Nanobody variants against a DUF2284 domain-containing protein

This site on a DUF2284 domain-containing protein from Bacillota mixes hydrophobic side chains with acidic ones across helices and loops. A nanobody has to cover the greasy patches while leaving the carboxylates either in water or with polar partners. All structures and binding effects here are computed predictions, with no experimental measurements behind them.

Target: MTRANIEKKITEYPIFEYAFFDPAEINFYEAVRTICKLECPQYGNSWSCPPAVGTLEECKERCLGYDHAFIFSTISEVSDILNMDEMLATHCEHIEIVEAIKADVFGQHEDKLILTAESCAICEECGYPDEACKHRDKMYPCVESHAISVTDICEKHQLSFLNGYNVITWFGMIFFNNHQGAHAV

Starting nanobody: EVQLLESGGGEVQPGGSLRLSCAASGFTISGRLMSWYRQAPGKQREWVSTINSKGRTGYAESVKGRFTISRDNAKNTLYLQMSSLRAEDTAVYYCATYLRIGGRVYFLEPDYWGQGTLVTVKP

Backbone model:
Amino acid sequence: MTRANIEKKITEYPIFEYAFFDPAEINFYEAVRTICKLECPQYGNSWSCPPAVGTLEECKERCLGYDHAFIFSTISEVSDILNMDEMLATHCEHIEIVEAIKADVFGQHEDKLILTAESCAICEECGYPDEACKHRDKMYPCVESHAISVTDICEKHQLSFLNGYNVITWFGMIFFNNHQGAHAV
Amino acid sequence: EVQLLESGGGEVQPGGSLRLSCAASGFTISGRLMSWYRQAPGKQREWVSTINSKGRTGYAESVKGRFTISRDNAKNTLYLQMSSLRAEDTAVYYCATYLRIGGRVYFLEPDYWGQGTLVTVKP
């Protein structure tokens, strides 16, 4: 099963845009990890964030260990982009789509890596570092925790990052292997 | 109109020091993430340092311990104190900021840049 079969399946899901690309195209940035450390309240407080996810080099090696990368977006209209409750609700909707794609499209890929937008929000307070994650199968690190710039990928693959004043765009990334052998895409 | 204007560049001997300034107009830097980037001739632009609204800082490994980013919100100015300069620090230095507002919108690339100021460290 190849990209063509995956593309046929993903048309059944409410995603906005998507692209497939070689993980080797990804640039990994110190700046991304630094901004994450300076600005994200979940840094050091979540299994889905640094330092739990590893160093920049460890995250880079993890991503580059896969044959293919798939990126997709979802969009949601909101009344006020500064409203935290609305933003969290659209994130929950996005995660439901991530879960559906994981199960229905990539269910046969045993070795895969899923990165999402935002830190994991399953638990009210994450148990990191004192308790092991109770939701490993649904805990997804954010894309930025792996030193990846979503805007860099969007520019390279002609994906829309900003889609309107009151539109929230969320991204998901899935890394996977080609079980039918390597070939040019 | 939003503007960032860098100054303080020039020629310096290896081991020397320079202080770069970035004057902002058309917006206040208070509450904003501010960064320095640099671009050597024929090279890609690279991140140097970032300072957040609370004064916390981060540095690229290549400059850590030699460069200090700071801000003066009352003067609406960002600074980069550079010391122990090396030939490989020769570049145009750019001030940059993130002006897009979206609550938790994470822009990892600055959306406004200054014109740059040239720093030349003699071989």

Numbering runs sequentially along each chain rather than following an antibody scheme. Residues belong to the nanobody unless assigned to the target.

1. Q: In CDR2, R56 grazes target L38, and G58 grazes target T34 and L38. In CDR3, R104 rests on target M84 and M87 and forms a salt bridge with target E118. What follows from R56->W, G58->T and R104->A?

A: The variant ranks far worse than the start and cannot be placed reliably. A lost charge pair or crowding at position 58 could be responsible.

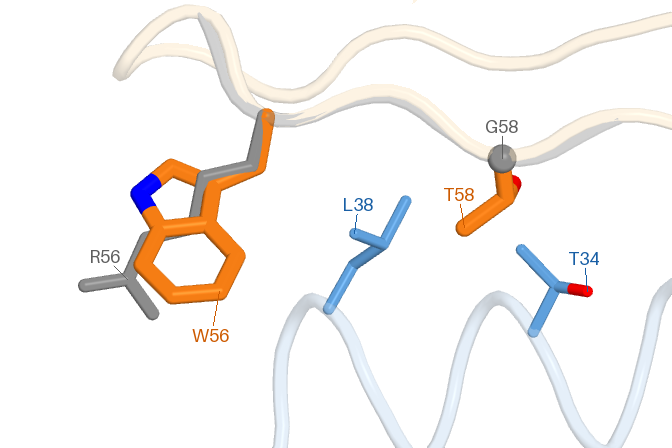
R56->W and G58->T are overlaid on the earlier pose near target T34 and L38, with old side chains gray, new ones orange and target residues blue. Only one of the repeated predictions is pictured each time, with dashes for its possible hydrogen bonds; the discussion ignores those that don't recur across predictions.

2. Q: Y106 has no lasting contact, while F107 lies against target F161 and L162. How do Y106->I and F107->D fare in CDR3?

A: The predicted effect is positive, and this becomes the working design. I106 brushes target F161 and L162, while D107 meets target F161 and hydrogen-bonds to target T151. E109 gains a hydrogen bond to target S149. Pairing carboxylates with hydroxyls may help, though neither substitution is tested alone.

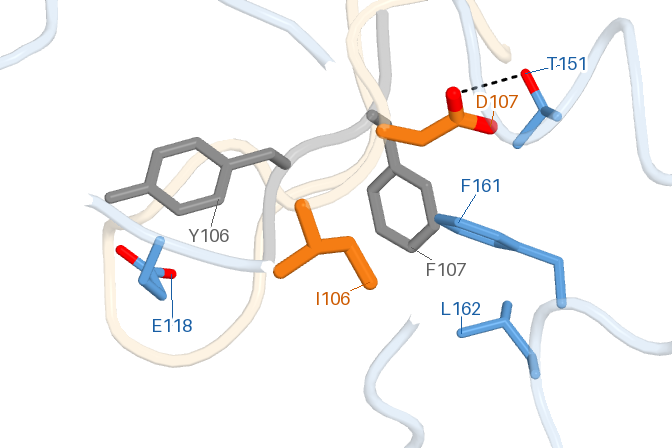
F107->D and Y106->I appear with target E118, T151, F161 and L162.

3. Q: T50 in CDR2 contacts target L38, G58 skims the same helix, and E109 bonds to target S149 near the target's acidic D152. What about T50->L, G58->T and E109->Y?

A: This ranks far worse than the working design, with no dependable pose. All three side chains grow, so crowding is plausible, as is a cost from removing the E109 carboxylate.

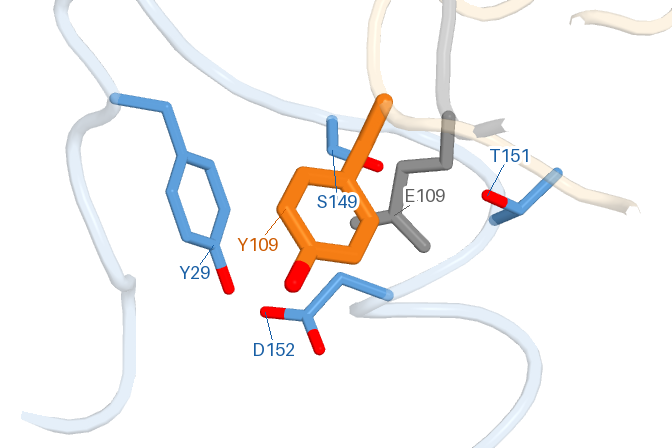
E109->Y is shown with target Y29, S149, T151 and D152.

4. Q: T57 grazes target L38, R104 pairs with target E118, and D107 contacts target T151 and F161. What do T57->Q, R104->V and D107->Y do?

A: Their predicted effect is strongly negative. In a shifted pose, Q57 still grazes target L38, V104 touches target E118 and Y107 meets target F161. The salt bridge and the hydrogen bond to target T151 are gone, apparently without enough new packing to compensate.

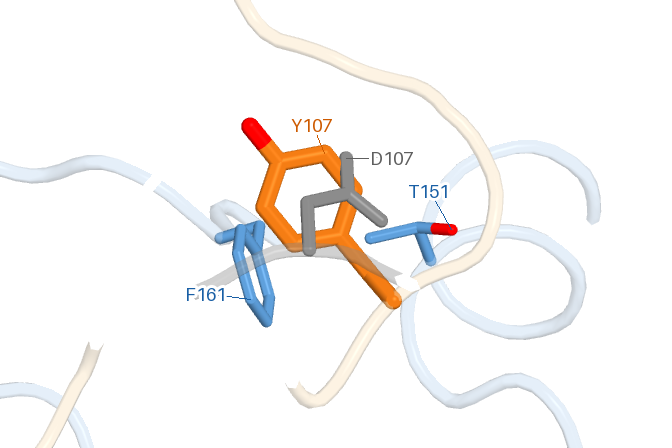
D107->Y is drawn beside target T151 and F161.

5. Q: N52 hydrogen-bonds to target E39 and the backbone of target L38, a residue that R56 also leans on. How does CDR2 take N52->I and R56->I?

A: The pair ranks far worse and yields no trustworthy pose. Isoleucine cannot reproduce the amide's hydrogen bonds, which may account for the drop.

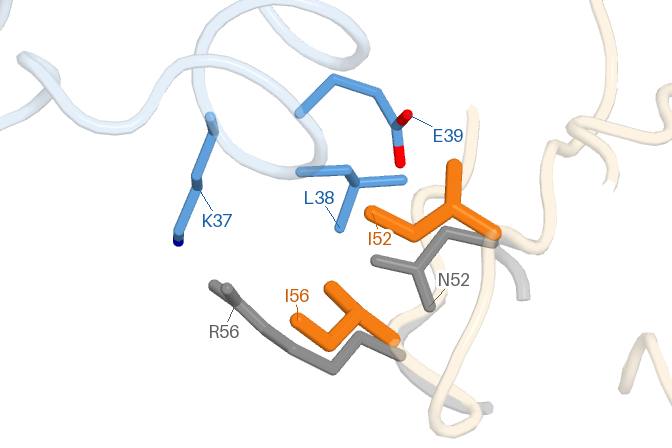
N52->I and R56->I are overlaid on the earlier pose near target K37, L38 and E39.

6. Q: With R56 against target L38 and D107 against target T151 and F161, what comes of R56->D and D107->Y?

A: The variant ranks better and becomes the working design. D56 only brushes target L38. The binder shifts, settling Y107 among target A117, V150, F161 and F171, with hydrogen bonds from its backbone to target E144 and to the backbone of target F171. T50, L99 and I101 gain packing on target I35, F161 and I168 respectively, perhaps outweighing the lost bond from N52 to target E39. Variant 4 has the same tyrosine, so its value seems to depend on the accompanying substitutions.

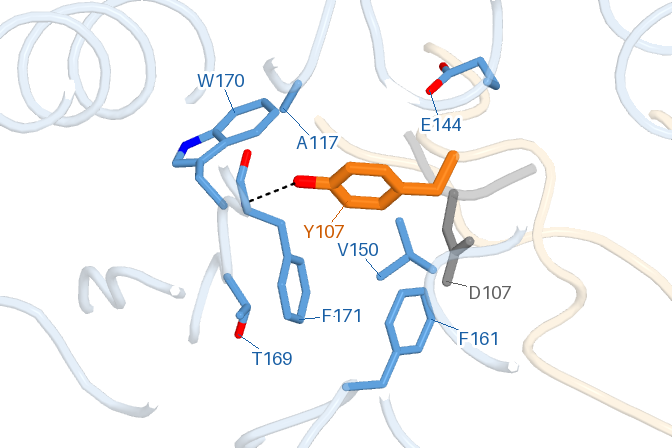
D107->Y appears with target A117, E144, V150, F161 and F171, the old binder overlaid on the new pose.

7. Q: L33 in CDR1 rests on target E39, and G103 in CDR3 just reaches target L82. Where do L33->I and G103->S rank?

A: Far worse. I33 keeps its neighbor, while S103 finds no steady partner. G102 loses its backbone hydrogen bond with target I81, and L99 and L108 lose some packing, suggesting that even these modest substitutions disturb CDR3.

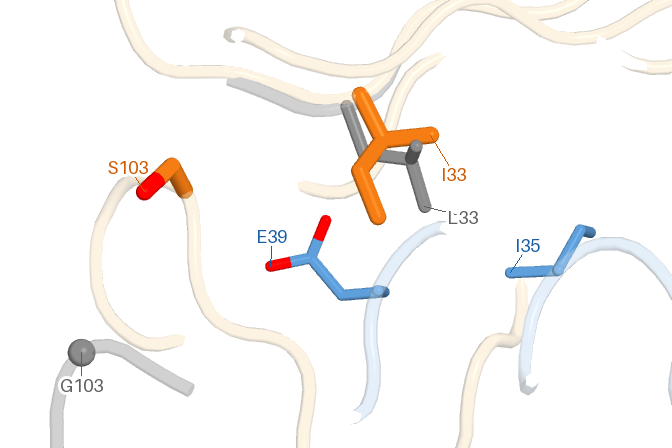
L33->I and G103->S are shown with target I35 and E39.

8. Q: L33 contacts target E39, and G102 bonds backbone to backbone with target I81. What is the effect of L33->F and G102->I?

A: The prediction is strongly negative, with no reliable placement. Isoleucine may prevent a loop shape that glycine allows, or phenylalanine may crowd the target helix.

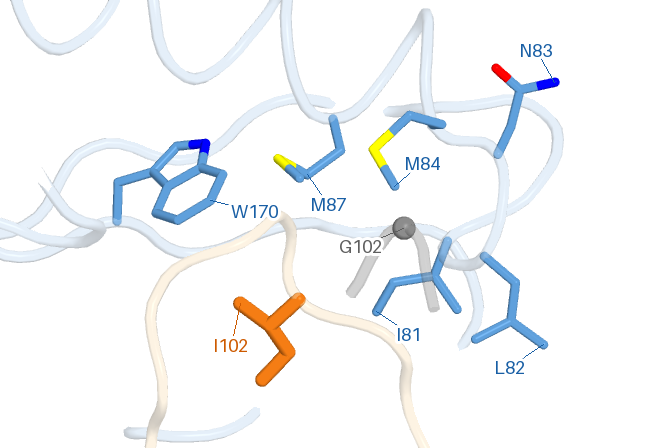
G102->I is overlaid on the earlier pose near target I81, L82, M84, M87 and W170.

9. Q: Y107 sits among target A117, V150, F161 and F171, while E109 hydrogen-bonds to target S149, T151 and the V150 backbone. What happens with Y107->D and E109->P?

A: The variant ranks worse. The pose moves, and D107 takes over hydrogen bonding along target S149 to T151, close to the like charge of target E144. P109 hardly reaches target T151. Charge repulsion or proline's rigid backbone may contribute.

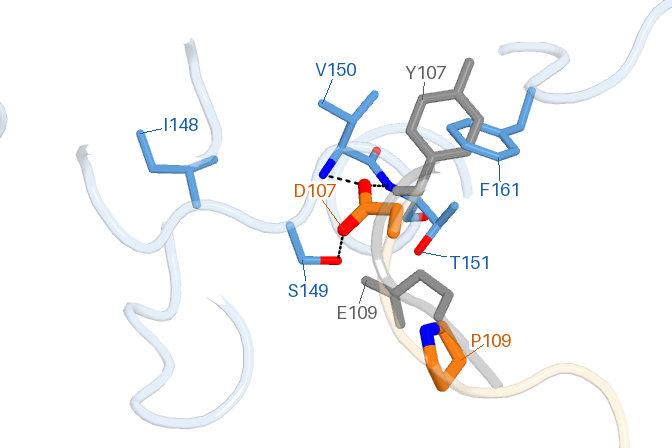
Y107->D and E109->P appear with target S149, V150, T151 and F161, the old binder overlaid on the new pose.

10. Q: In CDR3, Y98 covers target I35, and R100 skims target I81 and L82. How do Y98->T and R100->Y compare?

A: Together they rank far worse. In an altered pose, Y100 contacts target I81 and L162 and bonds to the backbone of target V167, but T98 has no steady contact. The gains may not repay the loss of a ring against target I35.

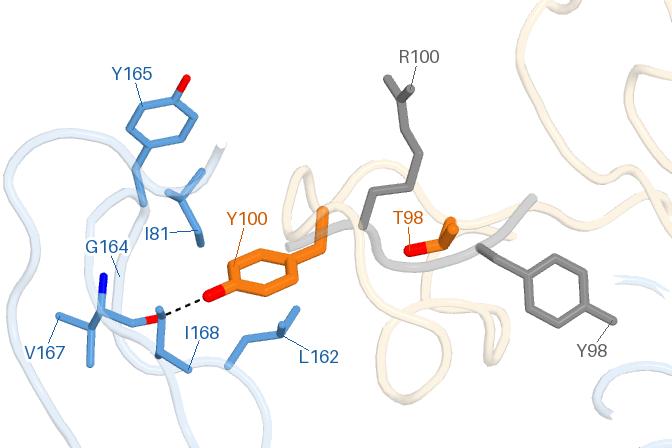
R100->Y and Y98->T appear with target I81, L162 and V167, the old binder overlaid on the new pose.

11. Q: N52 bonds to the backbone of target L38, and G58 lightly touches target T34 and L38. What do N52->V and G58->V bring?

A: A large negative predicted effect. V52 meets target L38, V58 meets target T34 and I35, and the shifted binder loses contacts from W47 to target T34 and from T50 to target L38. Valine cannot supply the amide's bond, and bulk at 58 may displace the binder.

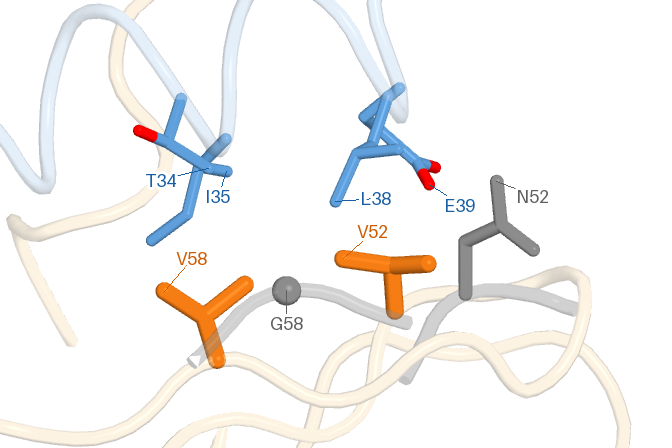
G58->V and N52->V are drawn with target T34, I35, L38 and E39.

12. Q: G58 skims target T34 and L38, I101 nestles among target I81, M87, I168 and W170, and Y107 lies by target F161 and F171. What results from G58->L, I101->N and Y107->E?

A: The variant ranks far worse, and its pose is uncertain. Possible causes include crowding at 58 and a polar amide in the hydrophobic surroundings of 101.

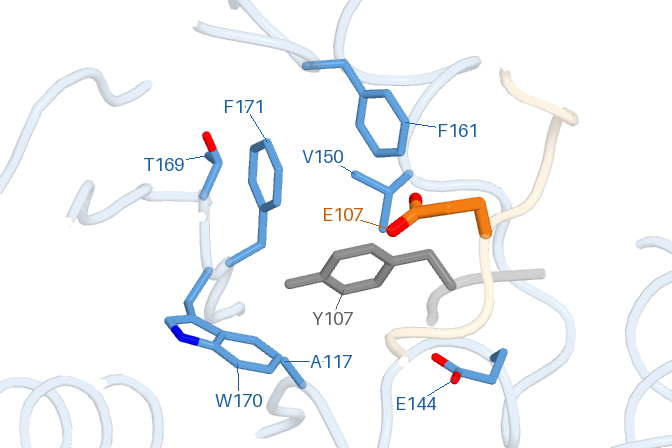
Y107->E is overlaid on the earlier pose near target A117, E144, V150, F161 and F171.

13. Q: R104 touches target M87 and pairs with target E118, while L108 contacts target V32, I35, C36, C40 and E144. How do R104->N and L108->N perform?

A: The predicted effect is negative. As the binder moves, N104 only grazes target T169 and W170, and N108 hydrogen-bonds to target S149. That seems a poor exchange for a salt bridge and hydrophobic packing.

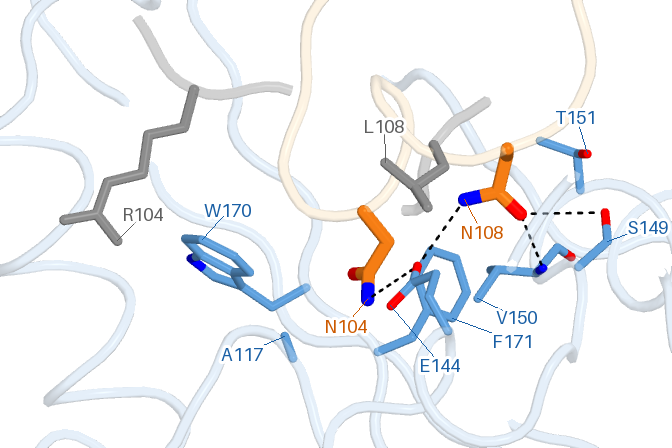
L108->N and R104->N are shown with target E144, S149 and W170.

14. Q: Y107 occupies the patch around target V150 and F171, and E109 bonds along target S149 to T151. What changes with Y107->K and E109->H?

A: The ranking is about level, so the working design stays. In a shifted pose, K107 lies against target T151 and F161, while H109 brushes target T151. The contacts do not explain why losing so many interactions costs so little.

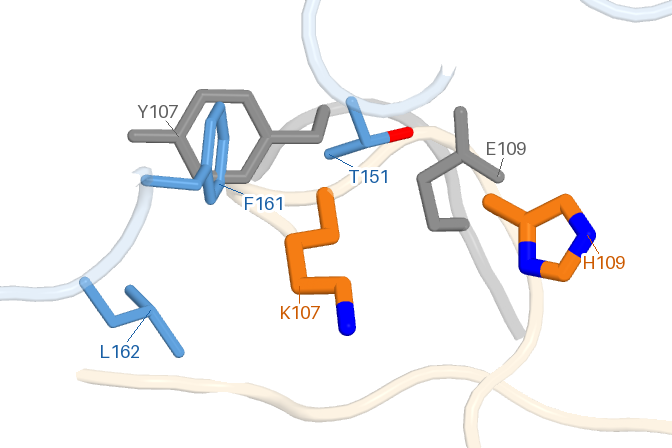
Y107->K and E109->H appear with target T151, F161 and L162, the old binder overlaid on the new pose.

15. Q: R100 grazes target I81 and L82, Y107 lies by target F161 and F171, and L108 contacts target V32, I35, C36, C40 and E144. What follows from R100->T, Y107->D and L108->Y?

A: This ranks better and is carried forward. The pose shifts, T100 has no steady contact, and D107 again bonds to target T151 and touches target F161. Y108 lies against target V32, I35, C36 and E144. Its larger ring may fill that patch well, but no variant isolates its contribution.

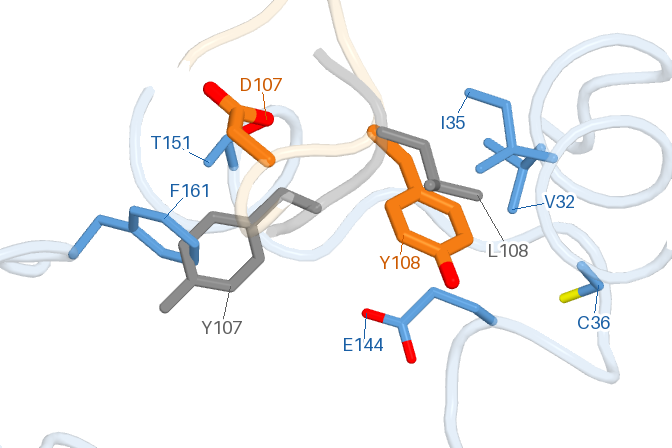
Y107->D and L108->Y appear with target V32, I35, C36, E144, T151 and F161, the old binder overlaid on the new pose.

Variant 15 is the best overall, ranking far better than the start with a confidently predicted interface. It carries R56->D, R100->T, Y106->I, F107->D and L108->Y.

Final sequence: EVQLLESGGGEVQPGGSLRLSCAASGFTISGRLMSWYRQAPGKQREWVSTINSKGDTGYAESVKGRFTISRDNAKNTLYLQMSSLRAEDTAVYYCATYLTIGGRVIDYEPDYWGQGTLVTVKP

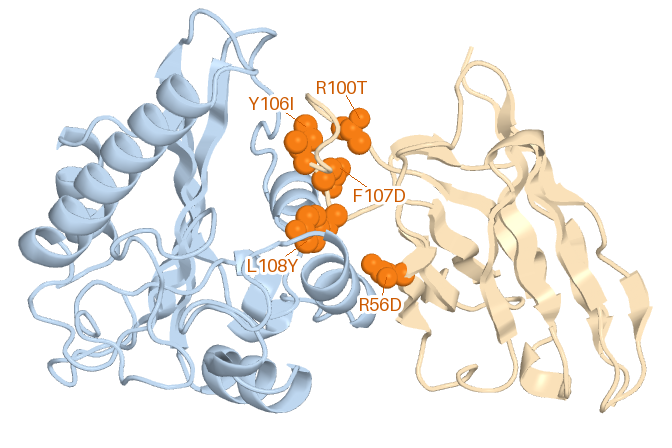
The final complex shows the target in pale blue and the binder in pale orange, with side chains that differ from the start as orange spheres.

The predictions favor a binder that covers the target's helical stretch from E30 to E39 with L33, W47, T50, Y98 and a large hydrophobic or aromatic residue at 108, while the N52 amide bonds to the backbone of target L38. They also favor hydrophobic I101 against target I81 and positive R104 opposite target E118. Carboxylates at 107 and 109 suit target T151 and S149, although both positions accept alternatives in some combinations.

The substitutions to avoid appear to be those that enlarge G58, G102 or G103, replace L33, make N52 hydrophobic, shrink Y98 or remove the charge of R104. Each occurs only alongside other substitutions, so these cautions remain inferences.